The starting design is a nanobody that sits across a largely helical face of its target, an anti-sigma factor antagonist from Pseudomonadota. All structures and binding outcomes here come from computed predictions, not measurements.

The starting nanobody: QVQLQESGGGLVQPGGSLRLSCAASGFTIDDSVMYWVRQAPEKGLEWVSTIFASIDFEYYADSVKGRFTVSRDNAKNTLYLQMNSLKPEDAAQYYCAKLRGSYYEPYLEYRGQGTQVTVSS

The target: MKLNHKDFNGARLVTVCEDRIDAVCAIQFKDEMRKLTDEGPNRVVLDMSQVQFLDSSGLGAVVAVLKAKKSEQSLELASLQPAVHKVFRLTRMDTVFSIHDDATAAIESVANAS

Backbone model:
Amino acid sequence: MKLNHKDFNGARLVTVCEDRIDAVCAIQFKDEMRKLTDEGPNRVVLDMSQVQFLDSSGLGAVVAVLKAKKSEQSLELASLQPAVHKVFRLTRMDTVFSIHDDATAAIESVANAS
Amino acid sequence: QVQLQESGGGLVQPGGSLRLSCAASGFTIDDSVMYWVRQAPEKGLEWVSTIFASIDFEYYADSVKGRFTVSRDNAKNTLYLQMNSLKPEDAAQYYCAKLRGSYYEPYLEYRGQGTQVTVSS
Repeated sequence: MKLNHKDFNGARLVTVCEDRIDAVCAIQFKDEMRKLTDEGPNRVVLDMSQVQFLDSSGLGAVVAVLKAKKSEQSLELASLQPAVHKVFRLTRMDTVFSIHDDATAAIESVANAS
Repeated sequence: QVQLQESGGGLVQPGGSLRLSCAASGFTIDDSVMYWVRQAPEKGLEWVSTIFASIDFEYYADSVKGRFTVSRDNAKNTLYLQMNSLKPEDAAQYYCAKLRGSYYEPYLEYRGQGTQVTVSS
């Protein structure tokens, strides 16, 4: 599981550099995300633009990262491909996560969303 | 083969309680994302709740929060929906569903035949 990150405007953009998040890599994804959220900005945006496939284990790993975050932190999702986005809509995880159309725009557009 | 069978529906008075069961086969509920939906005759399909069994995380529609609770029995591979303080607007056919996460197919859900809940004065 390969994750890249970049800090910009007080946020950390984490890019998933794999075409899937599934049972094979779900544990490694959680471990790598924990490292990236333990030190750094409180706002984390997860760029999923390269992710084509998400099974229930992969979805659970993303939610586990959200569940484990500190109260002052946020985890936001961005650039979901249509099939992946449908998984979030069908499970109503779109009521739990902030989901942006474009990861770069979300990071570069520093607006007071609160 | 994935199969889901709902049961436990019936007739209840307003303010009463029911527990629905969803017996699962062909997969392990502990490794799955499952959800409850309902359909009243005059309405479309309405989402009720979702459970991520592997991380013990569940969430609910606003209309049922505080009244409904999802739980599971991993040994029986069965999901439950405890419905308390039932109202007439809760009357519906209730379905449990499983997220289909095959890499090679469009996302599809599996759903049982449903169980009827009737709330009458």

Residues are numbered sequentially along each chain, not by an antibody scheme. In the binder's CDR2 loop, F52, I55 and F57 gather around target V63, while the backbones of binder I55 and D56 hydrogen-bond to target K67. Binder T50 and Y59 hydrogen-bond to the backbone of target T91. In CDR3, L99 rests on target V87 and T91, Y103 on target R20, and Y107 on target K86. CDR1's V33 meets target S56, and framework W47 meets target R92.

Each design makes one or two swaps in the template, the best nanobody so far, and is compared with it.

## Alanine at 103

Does Y103→A weaken binding? No, predicted binding looks unaffected. This CDR3 position gives up its contact with target R20, and the small alanine settles against target F53 and L54. Binder P106 also picks up target K86. The new contacts may offset the lost ring, and the starting design remains the template.

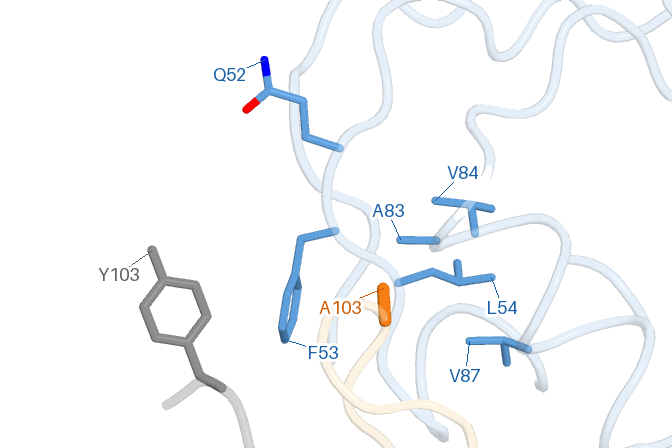
Y103→A near target F53 and L54, with the old binder laid onto the new pose: old side chain gray, new one orange, target residues blue. In every panel, a dashed line is a polar contact in that particular model; some don't hold up in repeat predictions, and the text doesn't count them.

## Glycine at 59, isoleucine at 103

Should Y59→G with Y103→I be avoided? Yes, predicted binding drops, and no reliable bound arrangement emerges. In the template, Y59 bonds to target T91 and covers target R92, M93 and V96, while Y103 leans on target R20. Glycine has no side chain to fill the space at 59, a plausible cost, though the swaps are not tested separately.

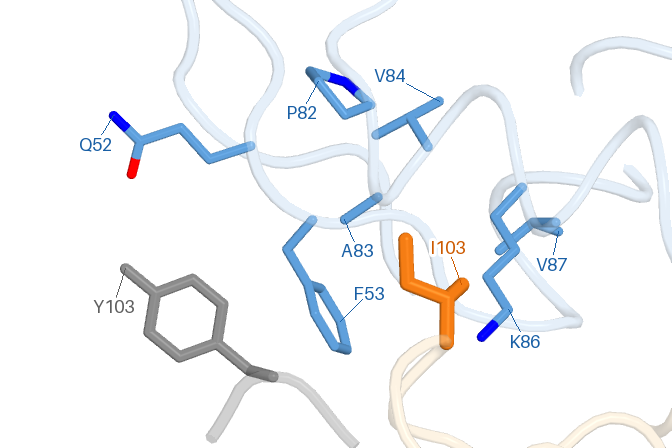
Y103→I laid onto the template's pose, near target F53, A83 and V87.

## Proline at 103, valine at 107

What is the predicted effect of Y103→P with Y107→V? None. Proline lies against target F53 where tyrosine meets target R20, and the shorter valine loses target K86 without finding a steady partner. Neither CDR3 tyrosine seems essential, but the template stays as it is.

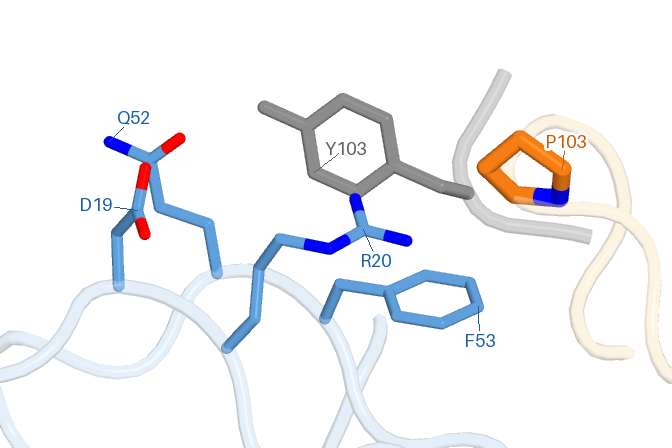
Y103→P beside target R20 and F53.

## Valine at 101

Does G101→V weaken binding? No, it is predicted to strengthen it. Glycine in CDR3 only grazes target D55, whereas valine presses against both D55 and F53 on the target. Binder Y103 also gains a hydrogen bond to target R20. The branched side chain probably fills space that glycine leaves empty. This design becomes the template.

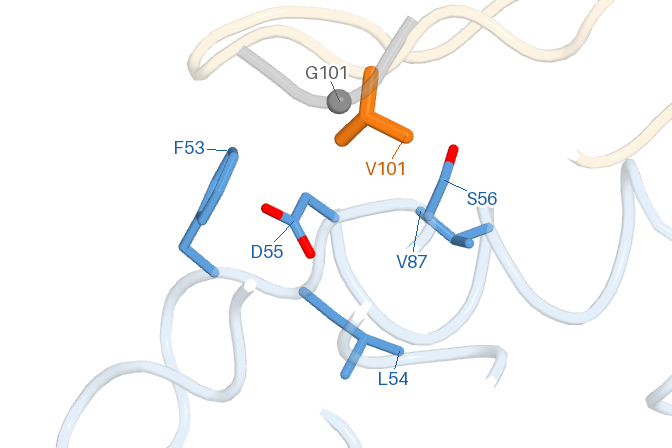
G101→V beside target F53 and D55.

## Leucine at 101, methionine at 103

Should V101→L with Y103→M be avoided? Not necessarily; the pair is neutral in the model. Leucine keeps target D55 and exchanges target F53 for S56 and V87. Methionine loses the hydrogen bond to target R20 and only brushes F53. Packing against target T91 passes from binder L99 to binder Y59. Gains and losses appear to cancel, and neither swap is kept.

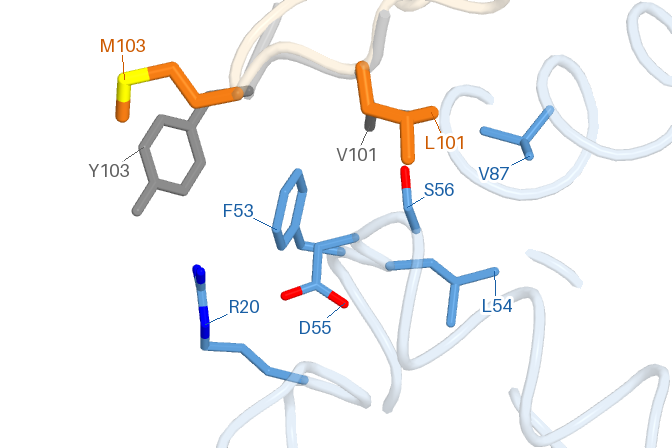
V101→L and Y103→M with target R20, F53, D55, S56 and V87.

## Arginine at 35, leucine at 101

What effect do Y35→R and V101→L have on modelled binding? None to speak of. In CDR1, tyrosine's packing against target T91 gives way to a hydrogen bond from arginine to the backbone of target L90. Position 101 moves from target F53 and D55 to S56 and T91. Binder Y107 gains target L90, while binder Y103 loses its bond to target R20. The template is unchanged.

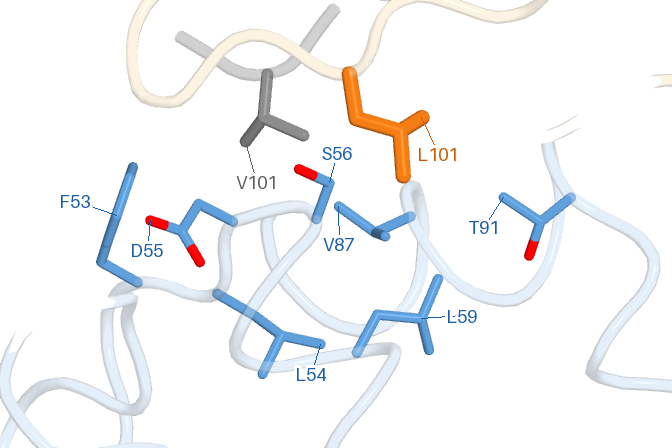
V101→L among target F53, D55, S56 and T91.

## Isoleucine at 52, proline at 103

Does F52→I with Y103→P weaken binding? No, computed binding improves. Phenylalanine spans target L59, G60, V63 and M93, while isoleucine keeps just V63. Proline holds target F53 but releases R20, and binder F57 leaves target K67. In return, binder V33 gains packing against target S56, L59 and T91.

A smaller residue at 52 may let CDR1 settle closer, although neither swap is isolated here. Both enter the template.

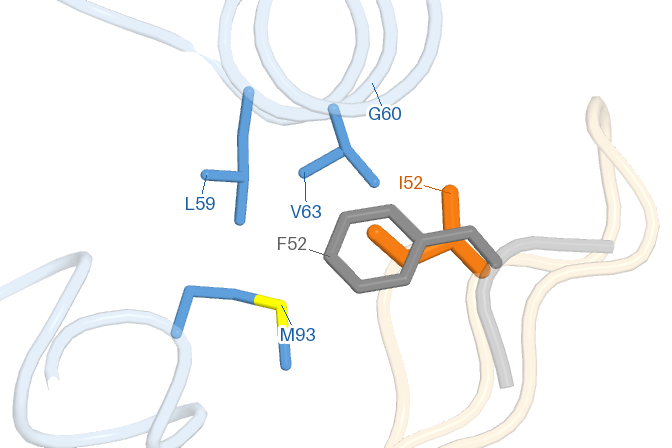
F52→I facing target L59, G60, V63 and M93.

## Glutamine at 52

Should I52→Q be avoided? Yes, predicted binding drops sharply. Isoleucine rests on target V63, but with glutamine the nanobody cannot be placed with confidence. This greasy patch accepts phenylalanine and isoleucine, so the likely problem is burying a polar amide without good hydrogen-bond partners. I52 stays.

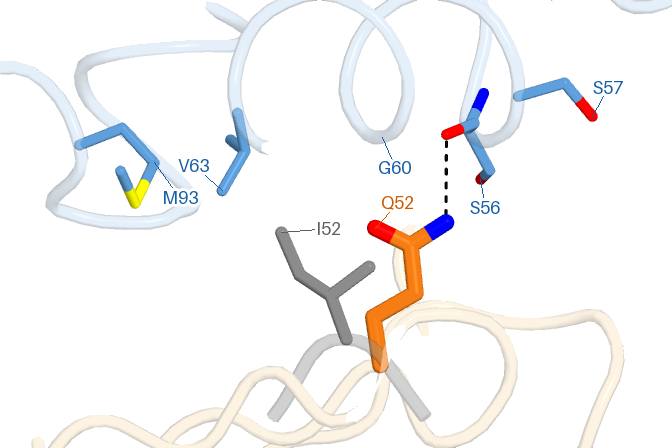
I52→Q near target G60, V63 and M93.

## Tyrosine at 99

Which word describes predicted binding after L99→Y? Decline, and a large one. This CDR3 position keeps target V87 but trades T91 for L90, and binder Y35 also loses its hold on target T91. A rigid, bulky ring probably fits poorly where leucine nestles against the helix. The template keeps L99.

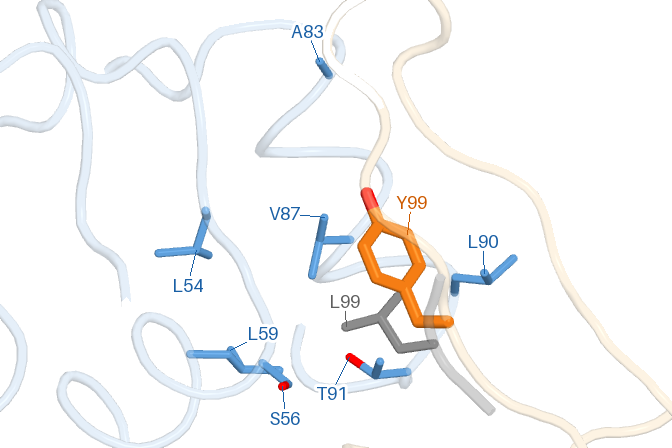
L99→Y against target V87, L90 and T91.

## Serine at 50, asparagine at 57

Does T50→S with F57→N weaken binding? Yes, severely, according to the prediction, which yields no dependable pose. In the template, T50 bonds to the backbone of target T91 and touches M93, while F57 covers target V63, M93 and V96. Both swaps strip nonpolar surface from CDR2, which may explain the loss, but their shares are unknown.

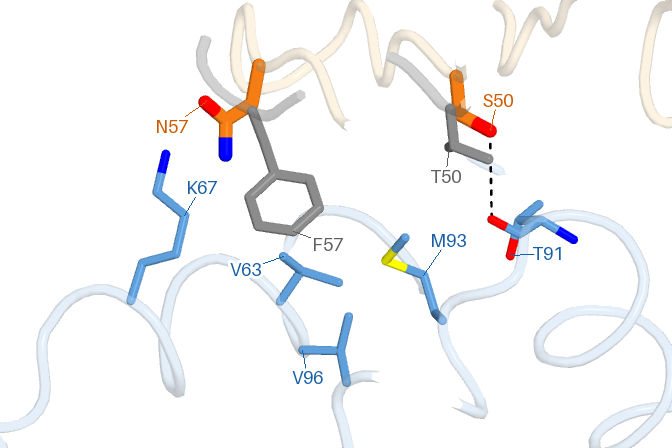
T50→S and F57→N near target V63, T91, M93 and V96.

## Proline at 107

Should Y107→P be avoided? No, it boosts predicted binding. The template's tyrosine touches target F53, A83 and V87. Proline sits along the target helix at A83, K86 and V87, and its backbone hydrogen-bonds to K86. The compact ring may steady CDR3 close to that helix, outweighing binder V101's lost contact with target F53. P107 joins the template.

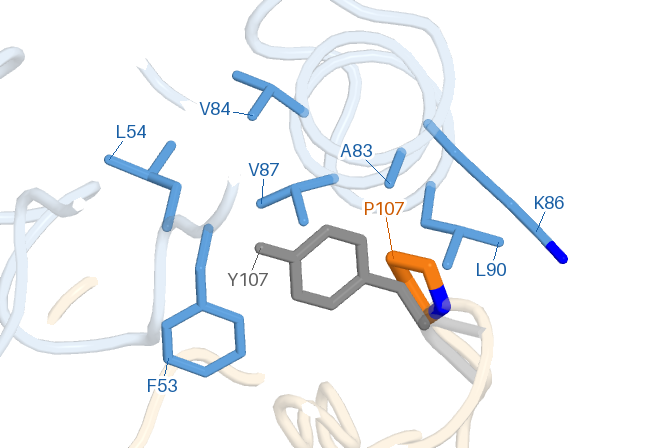
Y107→P alongside target A83, K86 and V87.

## Glutamate at 35, phenylalanine at 101

In brief, what follows from Y35→E with V101→F? A steep predicted decline. Glutamate abandons tyrosine's contacts with target L90 and T91 and scarcely reaches R92. Phenylalanine turns from target D55 toward V87 and T91.

The interface shifts more widely, too. Binder D31, I52 and Y59 gain contacts, but binder V33 loses target L59 and T91, and binder T50 loses its bond to target T91. Either the new charge or the new bulk could be responsible, and neither is kept.

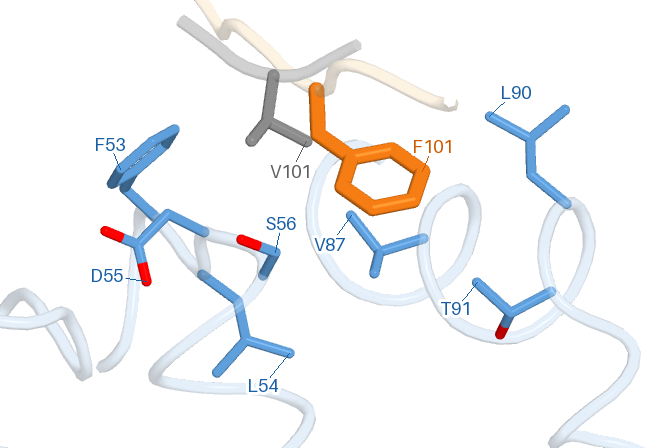
V101→F among target D55, V87 and T91.

## Asparagine at 59

Does Y59→N weaken binding? No, modelled binding holds about level. Tyrosine lies on target M93 and V96 and hydrogen-bonds to T95, whereas the shorter asparagine only skims them. The contacts do not explain why this costs so little. The template is unchanged.

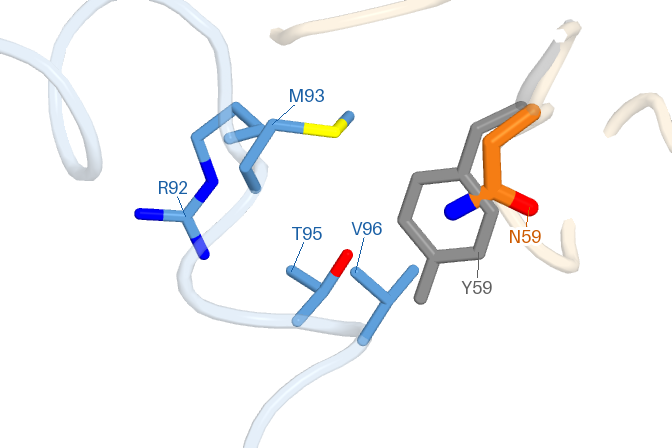
Y59→N near target M93, T95 and V96.

## Phenylalanine at 99

Should L99→F be avoided? Yes, expected binding falls a long way. Leucine touches target V87, L90 and T91, and phenylalanine misses T91, though binder V101 regains target F53. Since tyrosine fares similarly, the trouble seems to be the aromatic ring's shape rather than a hydroxyl. L99 stays.

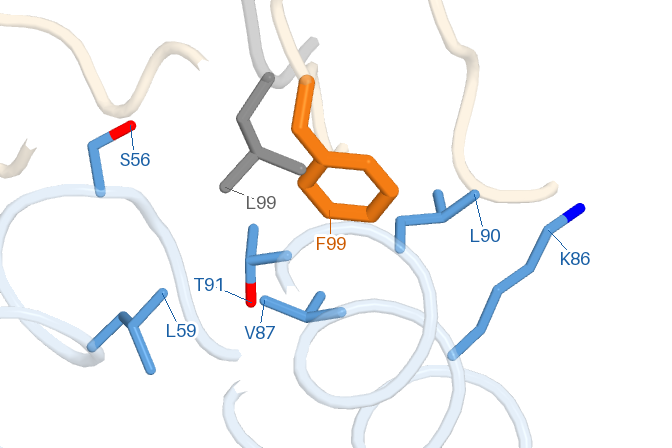
L99→F against target V87, L90 and T91.

## Leucine at 50, asparagine at 99

How would you sum up T50→L with L99→N? A large decline in predicted binding, with no trustworthy pose. Leucine lacks the hydroxyl that lets threonine bond to the backbone of target T91. Asparagine brings a polar group where binder L99 meets target V87, L90 and T91. Either could be costly, and both are left behind.

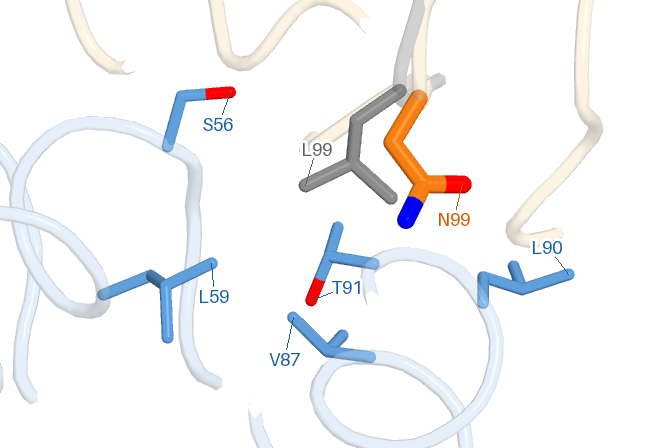
L99→N laid onto the template's pose, near target V87, L90 and T91.

## Glutamate at 103

Does P103→E weaken binding? No, the prediction is about the same. Glutamate keeps proline's contact with target F53 and adds a salt bridge to target R20, while binder V101 also reaches target F53. The charge pair may merely repay the cost of shedding water and loosening the loop. P103 remains in the template.

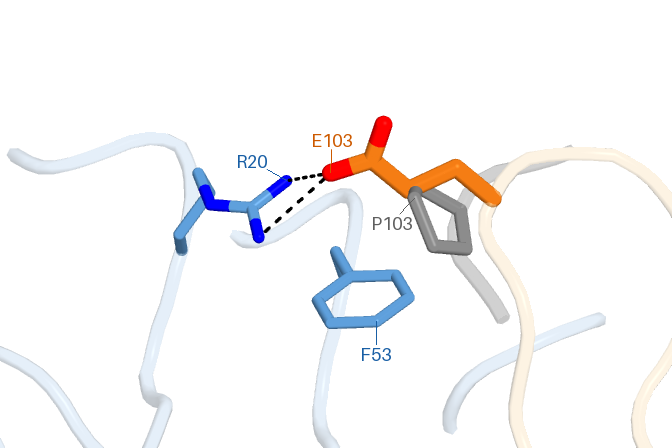
P103→E beside target R20 and F53.

## Histidine at 57

Should F57→H be avoided? Not necessarily; its computed effect is neutral. The more polar ring leaves target V63 and M93 to hydrogen-bond with target K67, and binder Y59 picks up target V63. Meanwhile, the backbones of binder I55 and D56 lose their bonds to that lysine. One grip seems to replace another, and the template keeps F57.

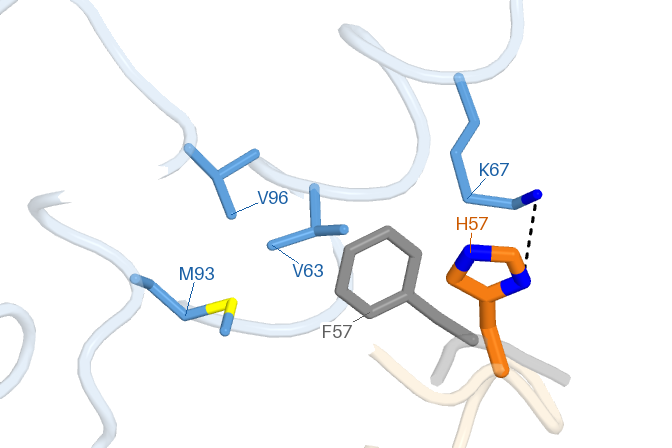
F57→H among target V63, K67 and M93.

## Phenylalanine at 59, glycine at 108

What is predicted for Y59→F with L108→G? Improvement. Without its hydroxyl, the ring at 59 loses the bond to target T95 but keeps M93 and V96 and adds R92. In CDR3, leucine only grazes target K86 and L90, and glycine grazes just L90. Binder I52 takes over from binder T50 in touching target M93.

Better ring placement or a freer CDR3 could account for the gain. The swaps enter the template together.

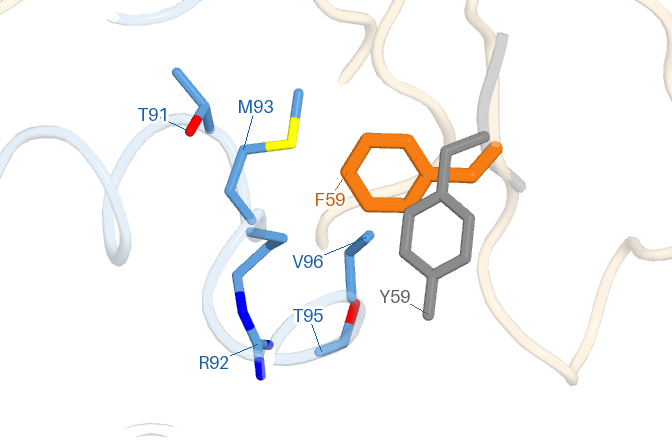
Y59→F with target R92, M93, T95 and V96.

## Asparagine at 50

Does T50→N weaken binding? Yes, in the model it does. Asparagine preserves the hydrogen bond to the backbone of target T91, but the packing around it suffers: binder Y35 loses target L90, binder I52 loses target M93, and binder F59 loses target R92. The longer side chain may nudge its neighbours away from the target. T50 stays.

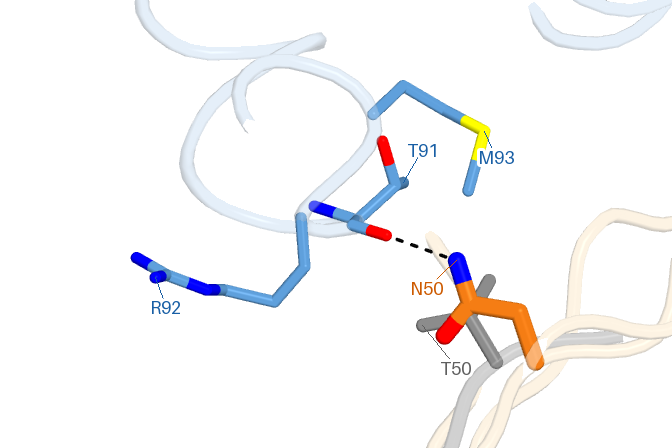
T50→N beside target T91, R92 and M93.

## What this target wants

The best design of the series carries F52→I, Y59→F, G101→V, Y103→P, Y107→P and L108→G. It is predicted to bind far better than the start, with a confidently modelled interface.

Its sequence: QVQLQESGGGLVQPGGSLRLSCAASGFTIDDSVMYWVRQAPEKGLEWVSTIIASIDFEFYADSVKGRFTVSRDNAKNTLYLQMNSLKPEDAAQYYCAKLRVSPYEPPGEYRGQGTQVTVSS

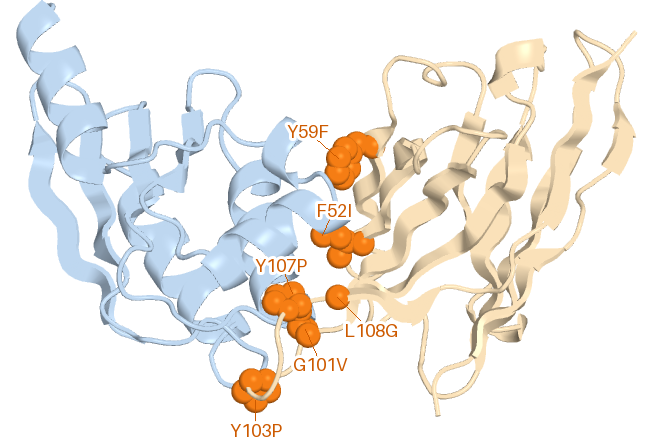
The whole final complex, with the target pale blue, the binder pale orange and side chains that differ from the start as orange spheres.

The predictions favor a nonpolar CDR2 surface over target V63, M93 and V96, supplied by binder I52, I55, F57 and F59. Backbone hydrogen bonds to target K67 sit at its edge, and a compact threonine at binder 50 reaches the backbone of target T91. Binder V33 and Y35 pack around that same target residue.

In CDR3, they favor leucine at 99 against target V87, L90 and T91, a modest aliphatic side chain at 101 near target D55, and proline at 107 beside target K86. Binder 103 is permissive, and even a salt bridge there brings no clear gain. Histidine at binder 57 and asparagine at binder 59 are also tolerated.

The clearest things to avoid in the binder are aromatic rings at 99, glutamine at 52 and asparagine at 50. Glutamate at 35, asparagine at 57 or 99, glycine at 59 and phenylalanine at 101 are suspect, though seen only in paired swaps. Every design that replaces binder T50 is predicted to bind worse, so the close fit around target T91 is worth preserving.